# Shaping a minibinder for a Streptomyces STAS domain

The binder covers a surface of a STAS domain-containing protein from Streptomyces where acidic loops lie beside helices bearing both hydrophobic and polar side chains. A prediction model supplies every structure and outcome here, and nothing is measured.

Target: MDDGGDDFSSEDARLPADVAVTVSHETPGTCVIEARGEFDLSTVAPLSDALAEAARTHSRVVLDASGIRFGDSSLLNLLLRVHRTTDLRIAAPGHQLRNLFAITGADTVLVVRDSVRSAEQD

Starting binder: PEDVEEIIALFERAFEKLFRGGKDPERLRRFYRRMKRILKKLRESEDDPEKFRKYNRELVELVLEAMQ

Backbone model:
């Protein structure tokens, strides 16, 4: 049983210097998570943890995707899984991520908005 | 760590969409053959996170290229 020791330090050690996931701001019903950088299998877990925590404490979670320069299927699968159990809104995704959503059909499932402000409404 | 079969199904469906609405089916067939090779390598990479990451990135880049 080698499952001990993967606490907060392990999460921090998995974020390259050019990747950041932060709580941007909160209201009583909404948590806005900002993600910056490239997200794939090696970097997606801290975002997963942040989205899950935000969903535990708020009924709506907004991912500010404006700083995401690249996402692959690991990111896409994370967002689809969170969507199934949470009011998840994707705000301001860049060109690469919008195209990934379009070709895979994820844009017909995920709630995508042009800005954080518009994702926070309704 | 990821469910490789879900990823494969997702991208197979993406190419079905491209074929249904697409022009130049010979071009799309060449992209599809390249995608199948990457998907095979992805399936073979489940024990190697670095190779999985590499082929996942190649897969996304290929499909976006095929889109235009």
């Amino acid at each position: 049983m080698d499952d001990g020791g993967d606490d907060f330090s392990s999460e921090d050690a998995r974020l390259p210097a050019d990747v950041a996931v932060t709580v941007s701001h909160e209201t009583p019903g909404t948590c806005v998570i900002e993600a910056r950088g490239e997200f794939d299998l090696s970097t997606v877990a801290p975002l997963s943890d942040a989205l899950a925590e935000a969903a535990r404490t708020h009924s709506r979670v907004v991912l500010d995707a404006s700083g995401i320069r690249f996402g692959d299927s690991s990111l896409l699968n994370l967002l689809l899984r969170v969507h199934r159990t949470t009011d998840l809104r994707i705000a301001a995704p860049g060109h690469q991520l919008r195209n990934l959503f379009a070709i895979t059909g994820a844009d017909t499932v995920l709630v995508v908005r042009d800005s954080v402000r518009s994702a926070e409404q309704d | 760590p990821e469910d490789v079969e879900e990823i494969i199904a997702l991208f197979e469906r993406a190419f079905e969409k491209l074929f249904r609405g697409g022009k130049d089916p010979e071009r799309l067939r060449r992209f599809y053959r390249r995608m199948k090779r990457i998907l095979k390598k992805l399936r073979e990479s489940e024990d190697d996170p670095e190779k999985f990451r590499k082929y996942n990135r190649e897969l996304v880049e290929l499909v976006l290229e095929a889109m235009q």

The 68-residue binder meets the target mainly through its first and third helices. Each candidate makes replacements in the parent, the best design so far, and is compared with it.

## Candidate 1

Q: What does A14->V + L18->F do in the binder's first helix?

A: The pair is computed to be unfavorable. In the parent, A14 and L18 both rest against target I103. The candidate cannot be placed reliably, perhaps because the larger side chains crowd that spot.

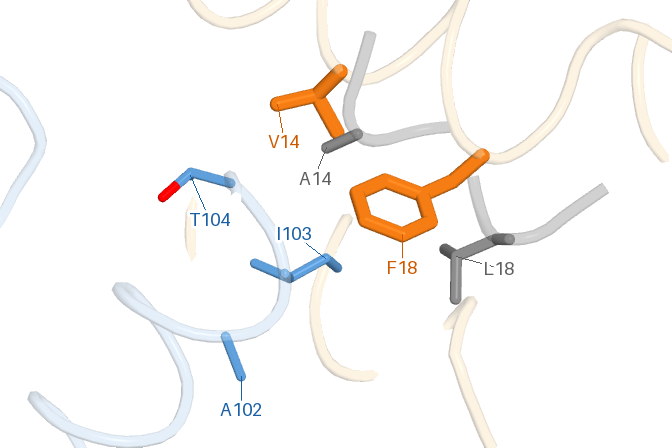
A14->V + L18->F near target A102, I103 and T104, with old side chains gray, new ones orange and target residues blue. The close-ups each come from a single predicted structure, whose polar contacts are dashed; the text counts only contacts that most of the models share.

## Candidate 2

Q: How does P49->T + R53->F fare in the third helix?

A: The binder is less likely to bind, by the model. Its P49 only grazes target L41, while R53 lies against target D40 and S42 and forms a salt bridge with D40. Phenylalanine cannot pair with an acid, which may matter, but the candidate's placement is uncertain and neither replacement is isolated.

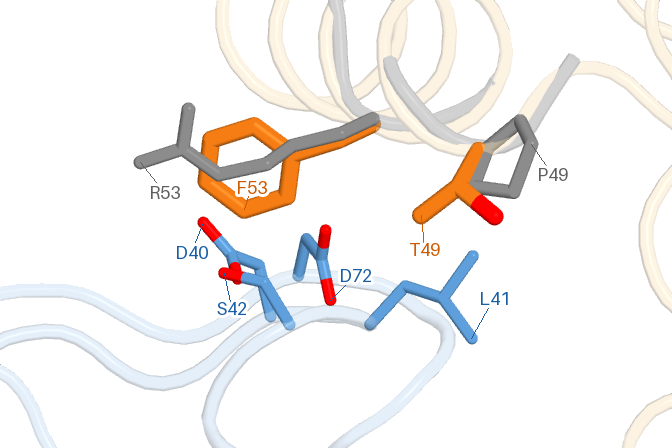
P49->T + R53->F, overlaid on the parent's pose, near target D40, L41 and S42.

## Candidate 3

Q: What follows from R57->K + V60->H?

A: The computed effect is unfavorable. Binder R57 forms a salt bridge with target E38 and leans on F70, while binder V60 meets target F70 and D72. Lysine's shorter reach or histidine's polar ring could upset this fit, though no dependable complex emerges to show which.

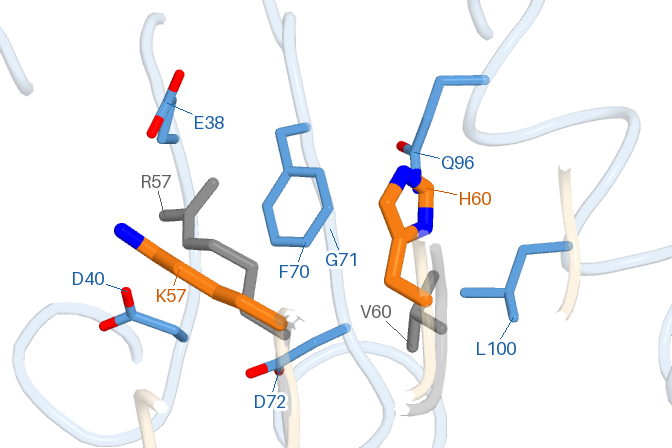
R57->K + V60->H, overlaid on the parent's pose, near target E38, F70 and D72.

## Candidate 4

Q: What happens with R53->K alone?

A: By the model, binding becomes more likely, and this candidate becomes the parent. Binder K53 stays against target D40 and S42, trading arginine's salt bridge with D40 for a hydrogen bond to S42. The smaller amine may suit this polar loop better while keeping a positive charge near the acid.

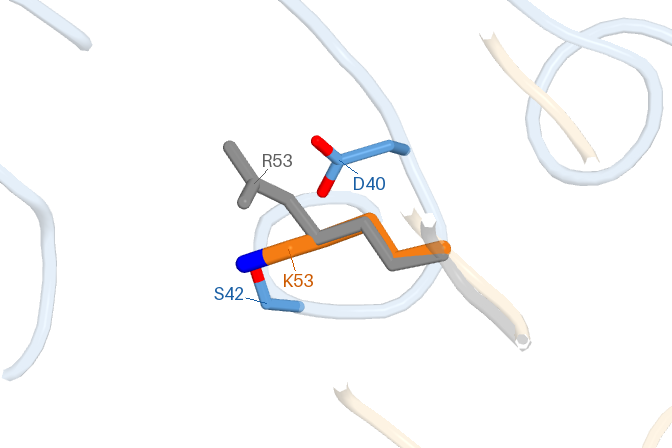
R53->K beside target D40 and S42.

## Candidate 5

Q: What is the effect of R57->Y + V60->I?

A: The candidate is far less likely to bind, by the model, and has no trustworthy position on the target. Tyrosine cannot keep the salt bridge from binder R57 to target E38. Isoleucine adds bulk where V60 fits among target F70, D72 and L100. Either could be responsible.

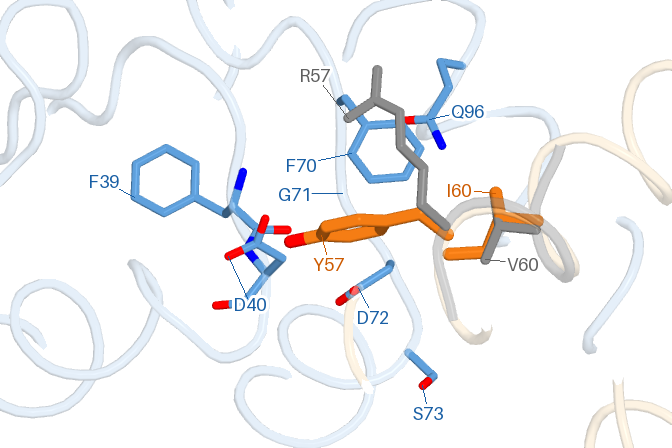
R57->Y + V60->I, overlaid on the parent's pose, near target F70, G71 and D72.

## Candidate 6

Q: How does the binder respond to E2->Q + K17->H?

A: This combination is computed to be strongly unfavorable. In the parent, E2 in the opening loop hydrogen-bonds to target S74 and N77, and K17 in the first helix just brushes target A102, I103 and G105. Both replacements remove a charge, but with the new arrangement unresolved, the contacts do not explain so large a drop.

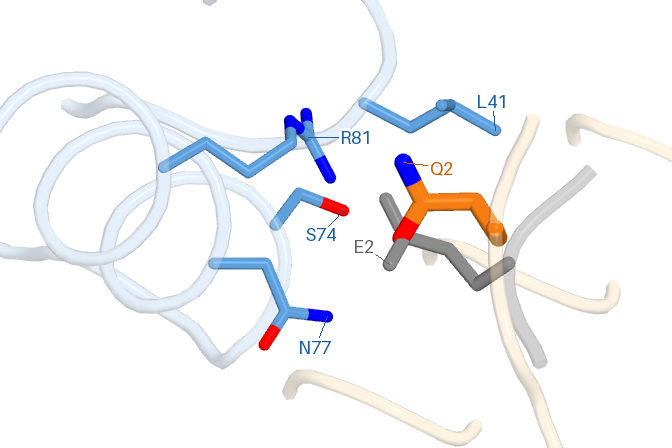
E2->Q near target S74, N77 and R81.

## Candidate 7

Q: What comes of L10->I + N56->D, in the first and third helices?

A: The model makes this candidate far more likely to bind, and it becomes the parent. Binder I10 touches target T104, as leucine does. N56 sits against target D72 and hydrogen-bonds to S73. D56 keeps these contacts and adds hydrogen bonds to the backbone of target S73 and S74.

Those residues begin a helix, where exposed backbone NH groups welcome a negative charge. This may outweigh repulsion from nearby target D72, although the gain belongs to the two replacements together.

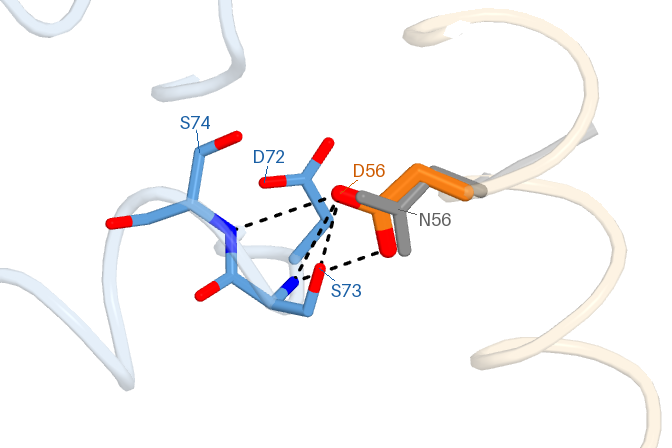
N56->D beside target D72, S73 and S74.

## Candidate 8

Q: What does E2->Y + K53->Y do?

A: Binding is far less likely, by the model. In this parent, E2 hydrogen-bonds to target N77 and forms a salt bridge with R81, while binder K53 meets target D40 and hydrogen-bonds to S42. Two flexible, charged side chains give way to rings, and the complex becomes too uncertain to show which matters.

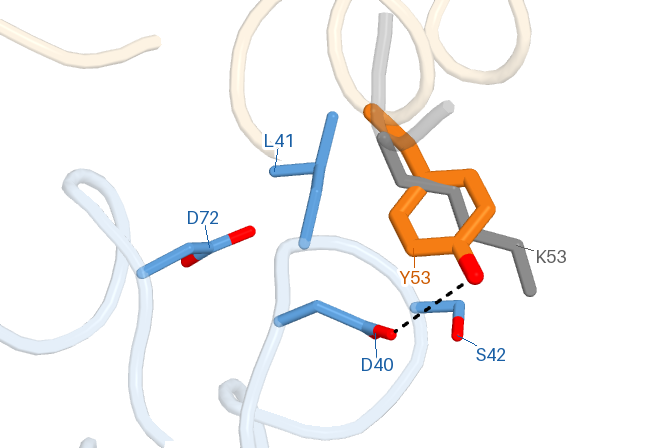
K53->Y near target D40, L41 and S42.

## Candidate 9

Q: How does R57->Q fare by itself?

A: It is computed to be highly unfavorable, and the binder's placement becomes unreliable. Glutamine is shorter and neutral, so it cannot reproduce the salt bridge to target E38 and may cover F70 less well. The lysine pairing in candidate 3 also loses ground, so arginine's shape may count along with its charge.

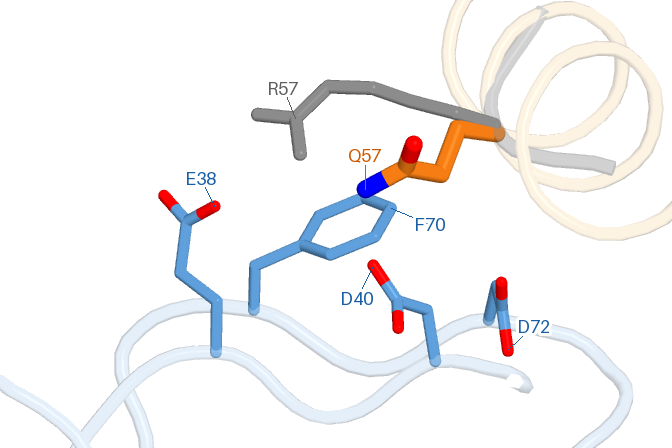
R57->Q, overlaid on the parent's pose, near target E38 and F70.

## Candidate 10

Q: What happens with F11->D in the first helix?

A: The model rates the binder much less likely to bind and cannot position it with confidence. Binder F11 rests on target L100 and T104. Aspartate puts a charge into these nonpolar surroundings, which plausibly disturbs the interface or the binder's own core.

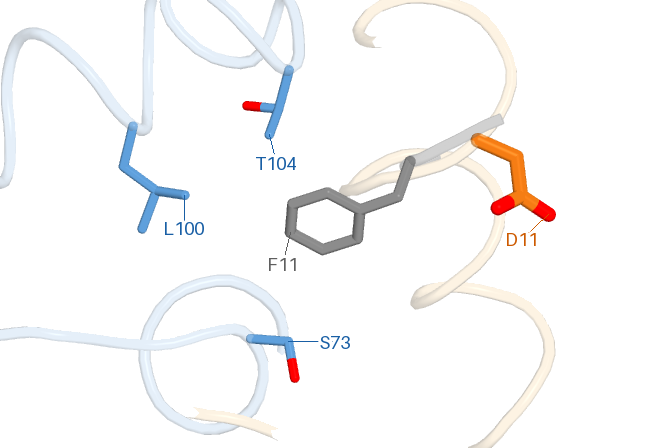
F11->D near target L100 and T104.

## Candidate 11

Q: What is the result of V60->Y alone?

A: The replacement is computed to be strongly unfavorable. Binder V60 touches target D72 and L100, whereas Y60 reaches Q96, L100 and I103.

Elsewhere, binder D3 gains a salt bridge with target R81, and binder I7 and I10 meet target N77 and L80, respectively. Meanwhile binder F11 loses target L100 and T104, and binder A14 loses target I103. The ring seems to shift the binder, and new contacts need not mean a better fit.

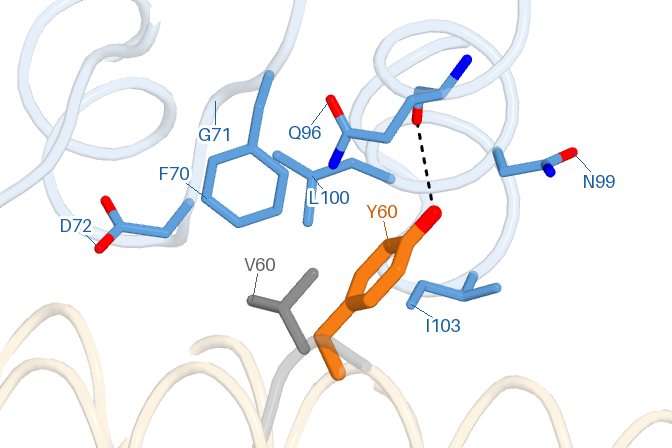
V60->Y among target D72, Q96, L100 and I103.

## Candidate 12

Q: What does E2->Y do by itself?

A: The binder is about as likely to bind as the parent, by the model, so the parent stays. Binder Y2 rests on target L41, giving up glutamate's hydrogen bond to N77 and salt bridge with R81. Those links appear dispensable, which points to K53->Y as the likelier cause of the drop in candidate 8.

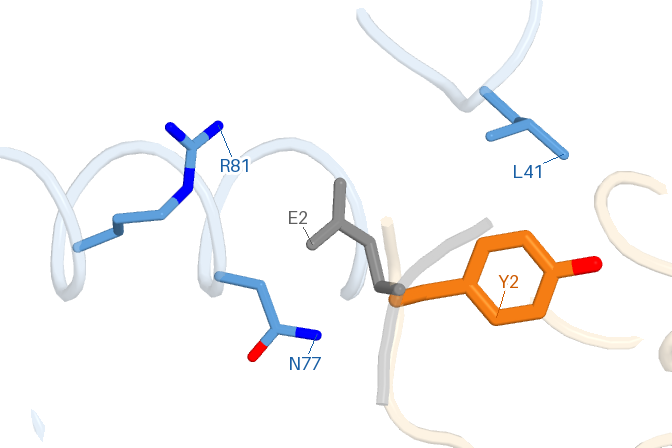
E2->Y near target L41, N77 and R81.

## Candidate 13

Q: What follows from D56->E?

A: Its computed effect is very unfavorable, with no reliable complex to inspect. Glutamate keeps the charge but is one carbon longer. It may overshoot the hydrogen bonds that binder D56 makes to target S73 and S74 while still facing repulsion from D72. Asparagine and aspartate, which both hydrogen-bond here, share a shorter reach.

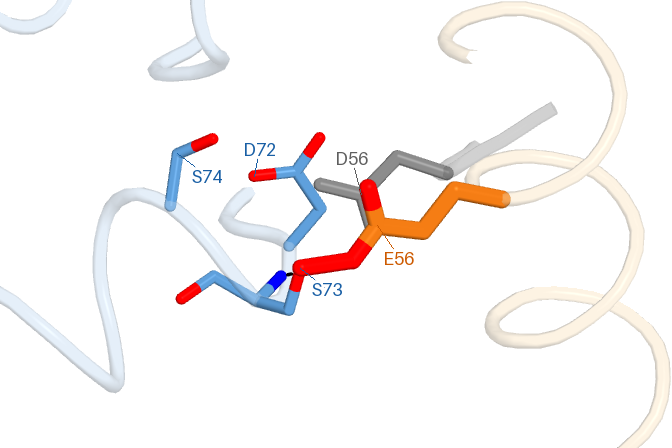
D56->E near target D72, S73 and S74.

## Candidate 14

Q: How does D3->E + F52->D fare?

A: The candidate is much less likely to bind, by the model, and its position is unresolved. Binder D3, in the opening loop, has no lasting target contact, while F52 in the third helix lies against target L41. A charge beside that leucine is the more plausible problem, though it is not tested alone.

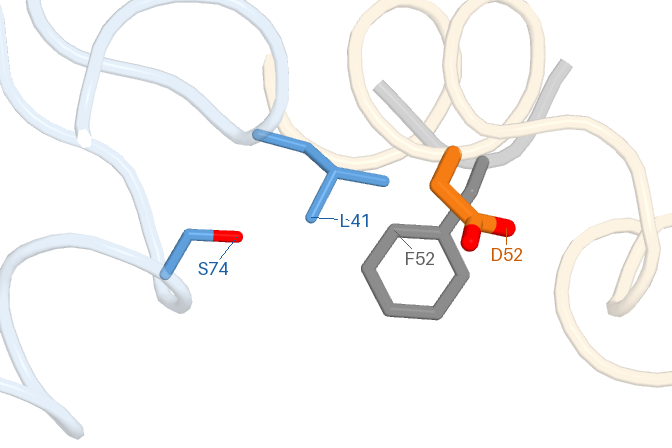
F52->D, overlaid on the parent's pose, near target L41 and S74.

## Candidate 15

Q: What is the effect of R13->Y + F52->L?

A: The pair is computed to be favorable and is carried into the new parent. Binder R13 has no persistent target contact, but Y13 in the first helix settles against target T104. Binder L52 stays hydrophobic, though it only skims target L41.

Binder I10 also gains target L76, while binder F11 loses target L100 and T104, and binder K53 lies less closely against target S42. The first helix may be better seated, but neither replacement can take sole credit. Since F11's contacts can go, the drop in candidate 10 may reflect the added charge or a disturbed fold.

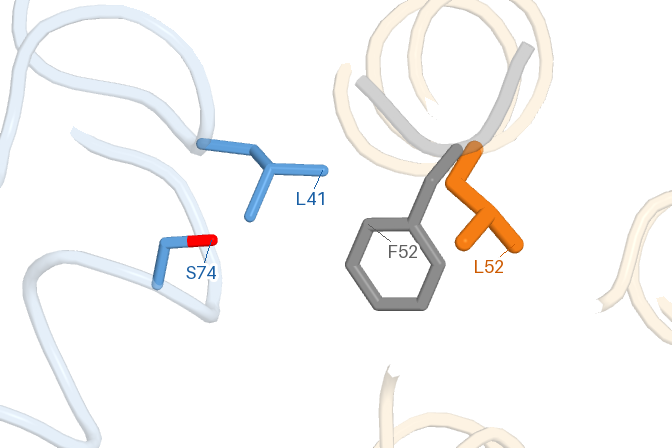
F52->L near target L41 and S74.

## Candidate 16

Q: What happens with K17->D?

A: By the model, binding is far less likely. Binder K17 lies along target I103 and hydrogen-bonds to the backbone of A102, near the end of a helix where carbonyl oxygens favor a positive partner. Short, negative aspartate cannot donate that bond, which may be why the candidate finds no dependable placement.

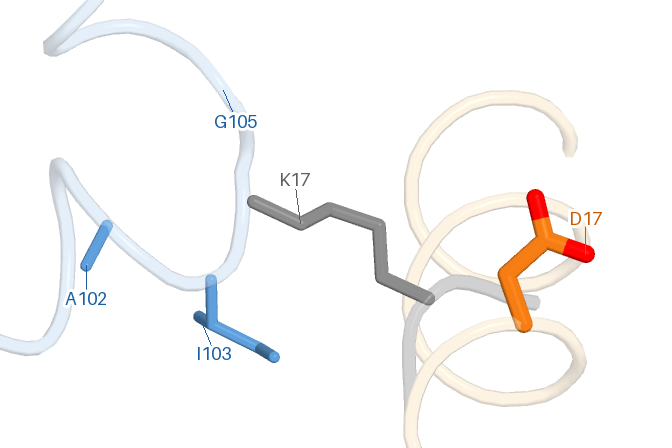
K17->D, overlaid on the parent's pose, near target A102, I103 and G105.

## Candidate 17

Q: What does E6->M + V63->L do, in the first and third helices?

A: The change is computed to be unfavorable. Binder position 6 only grazes target N77 with either side chain. L63 presses against target I103 more fully than valine does, but binder I10 loses target L76 and T104. Filling one spot may loosen another, though the two replacements cannot be separated.

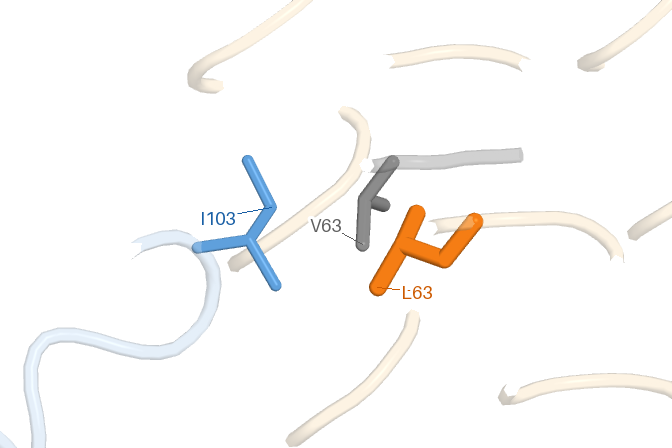
V63->L beside target I103.

## The resulting design

Candidate 15 is the best overall, carrying L10->I + R13->Y + F52->L + R53->K + N56->D. Its interface is predicted with confidence, and it is far more likely to bind than the starting design, by the model.

Final binder: PEDVEEIIAIFEYAFEKLFRGGKDPERLRRFYRRMKRILKKLRESEDDPEKLKKYDRELVELVLEAMQ

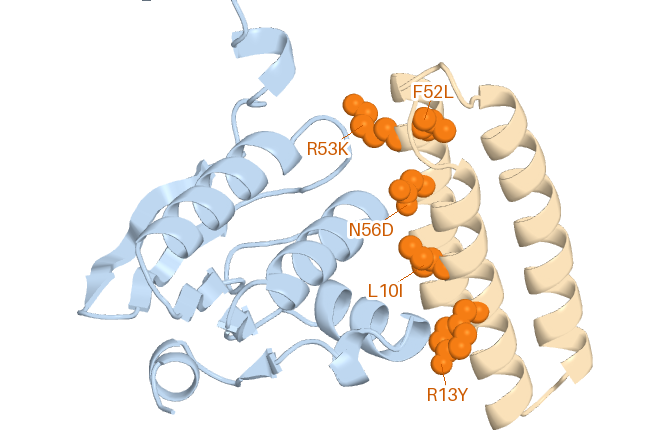
The final complex, with the target pale blue, the binder pale orange and side chains that differ from the start as orange spheres.

## What this target wants

On the polar side, the predictions favor lysine at binder position 53, beside target D40 and S42, and arginine at 57, reaching target E38 and F70. They favor a short hydrogen-bond acceptor at 56 for the helix start at target S73, with aspartate in the best design. Binder K17 supplies a long, positive donor for the backbone of target A102.

On the hydrophobic side, they favor a small valine at binder position 60, among target F70, D72 and L100. Binder I10 and Y13 cover target T104, with I10 also reaching L76. Binder A14, L18 and M67 surround target I103, while binder L64 and M67 both meet target N99.

The predictions argue against aspartate at binder positions 11 or 17, glutamate at 56, glutamine at 57 and tyrosine at 60. Paired replacements also suggest avoiding rings at 53, a charge at 52 and extra bulk around target I103, though that evidence is less direct.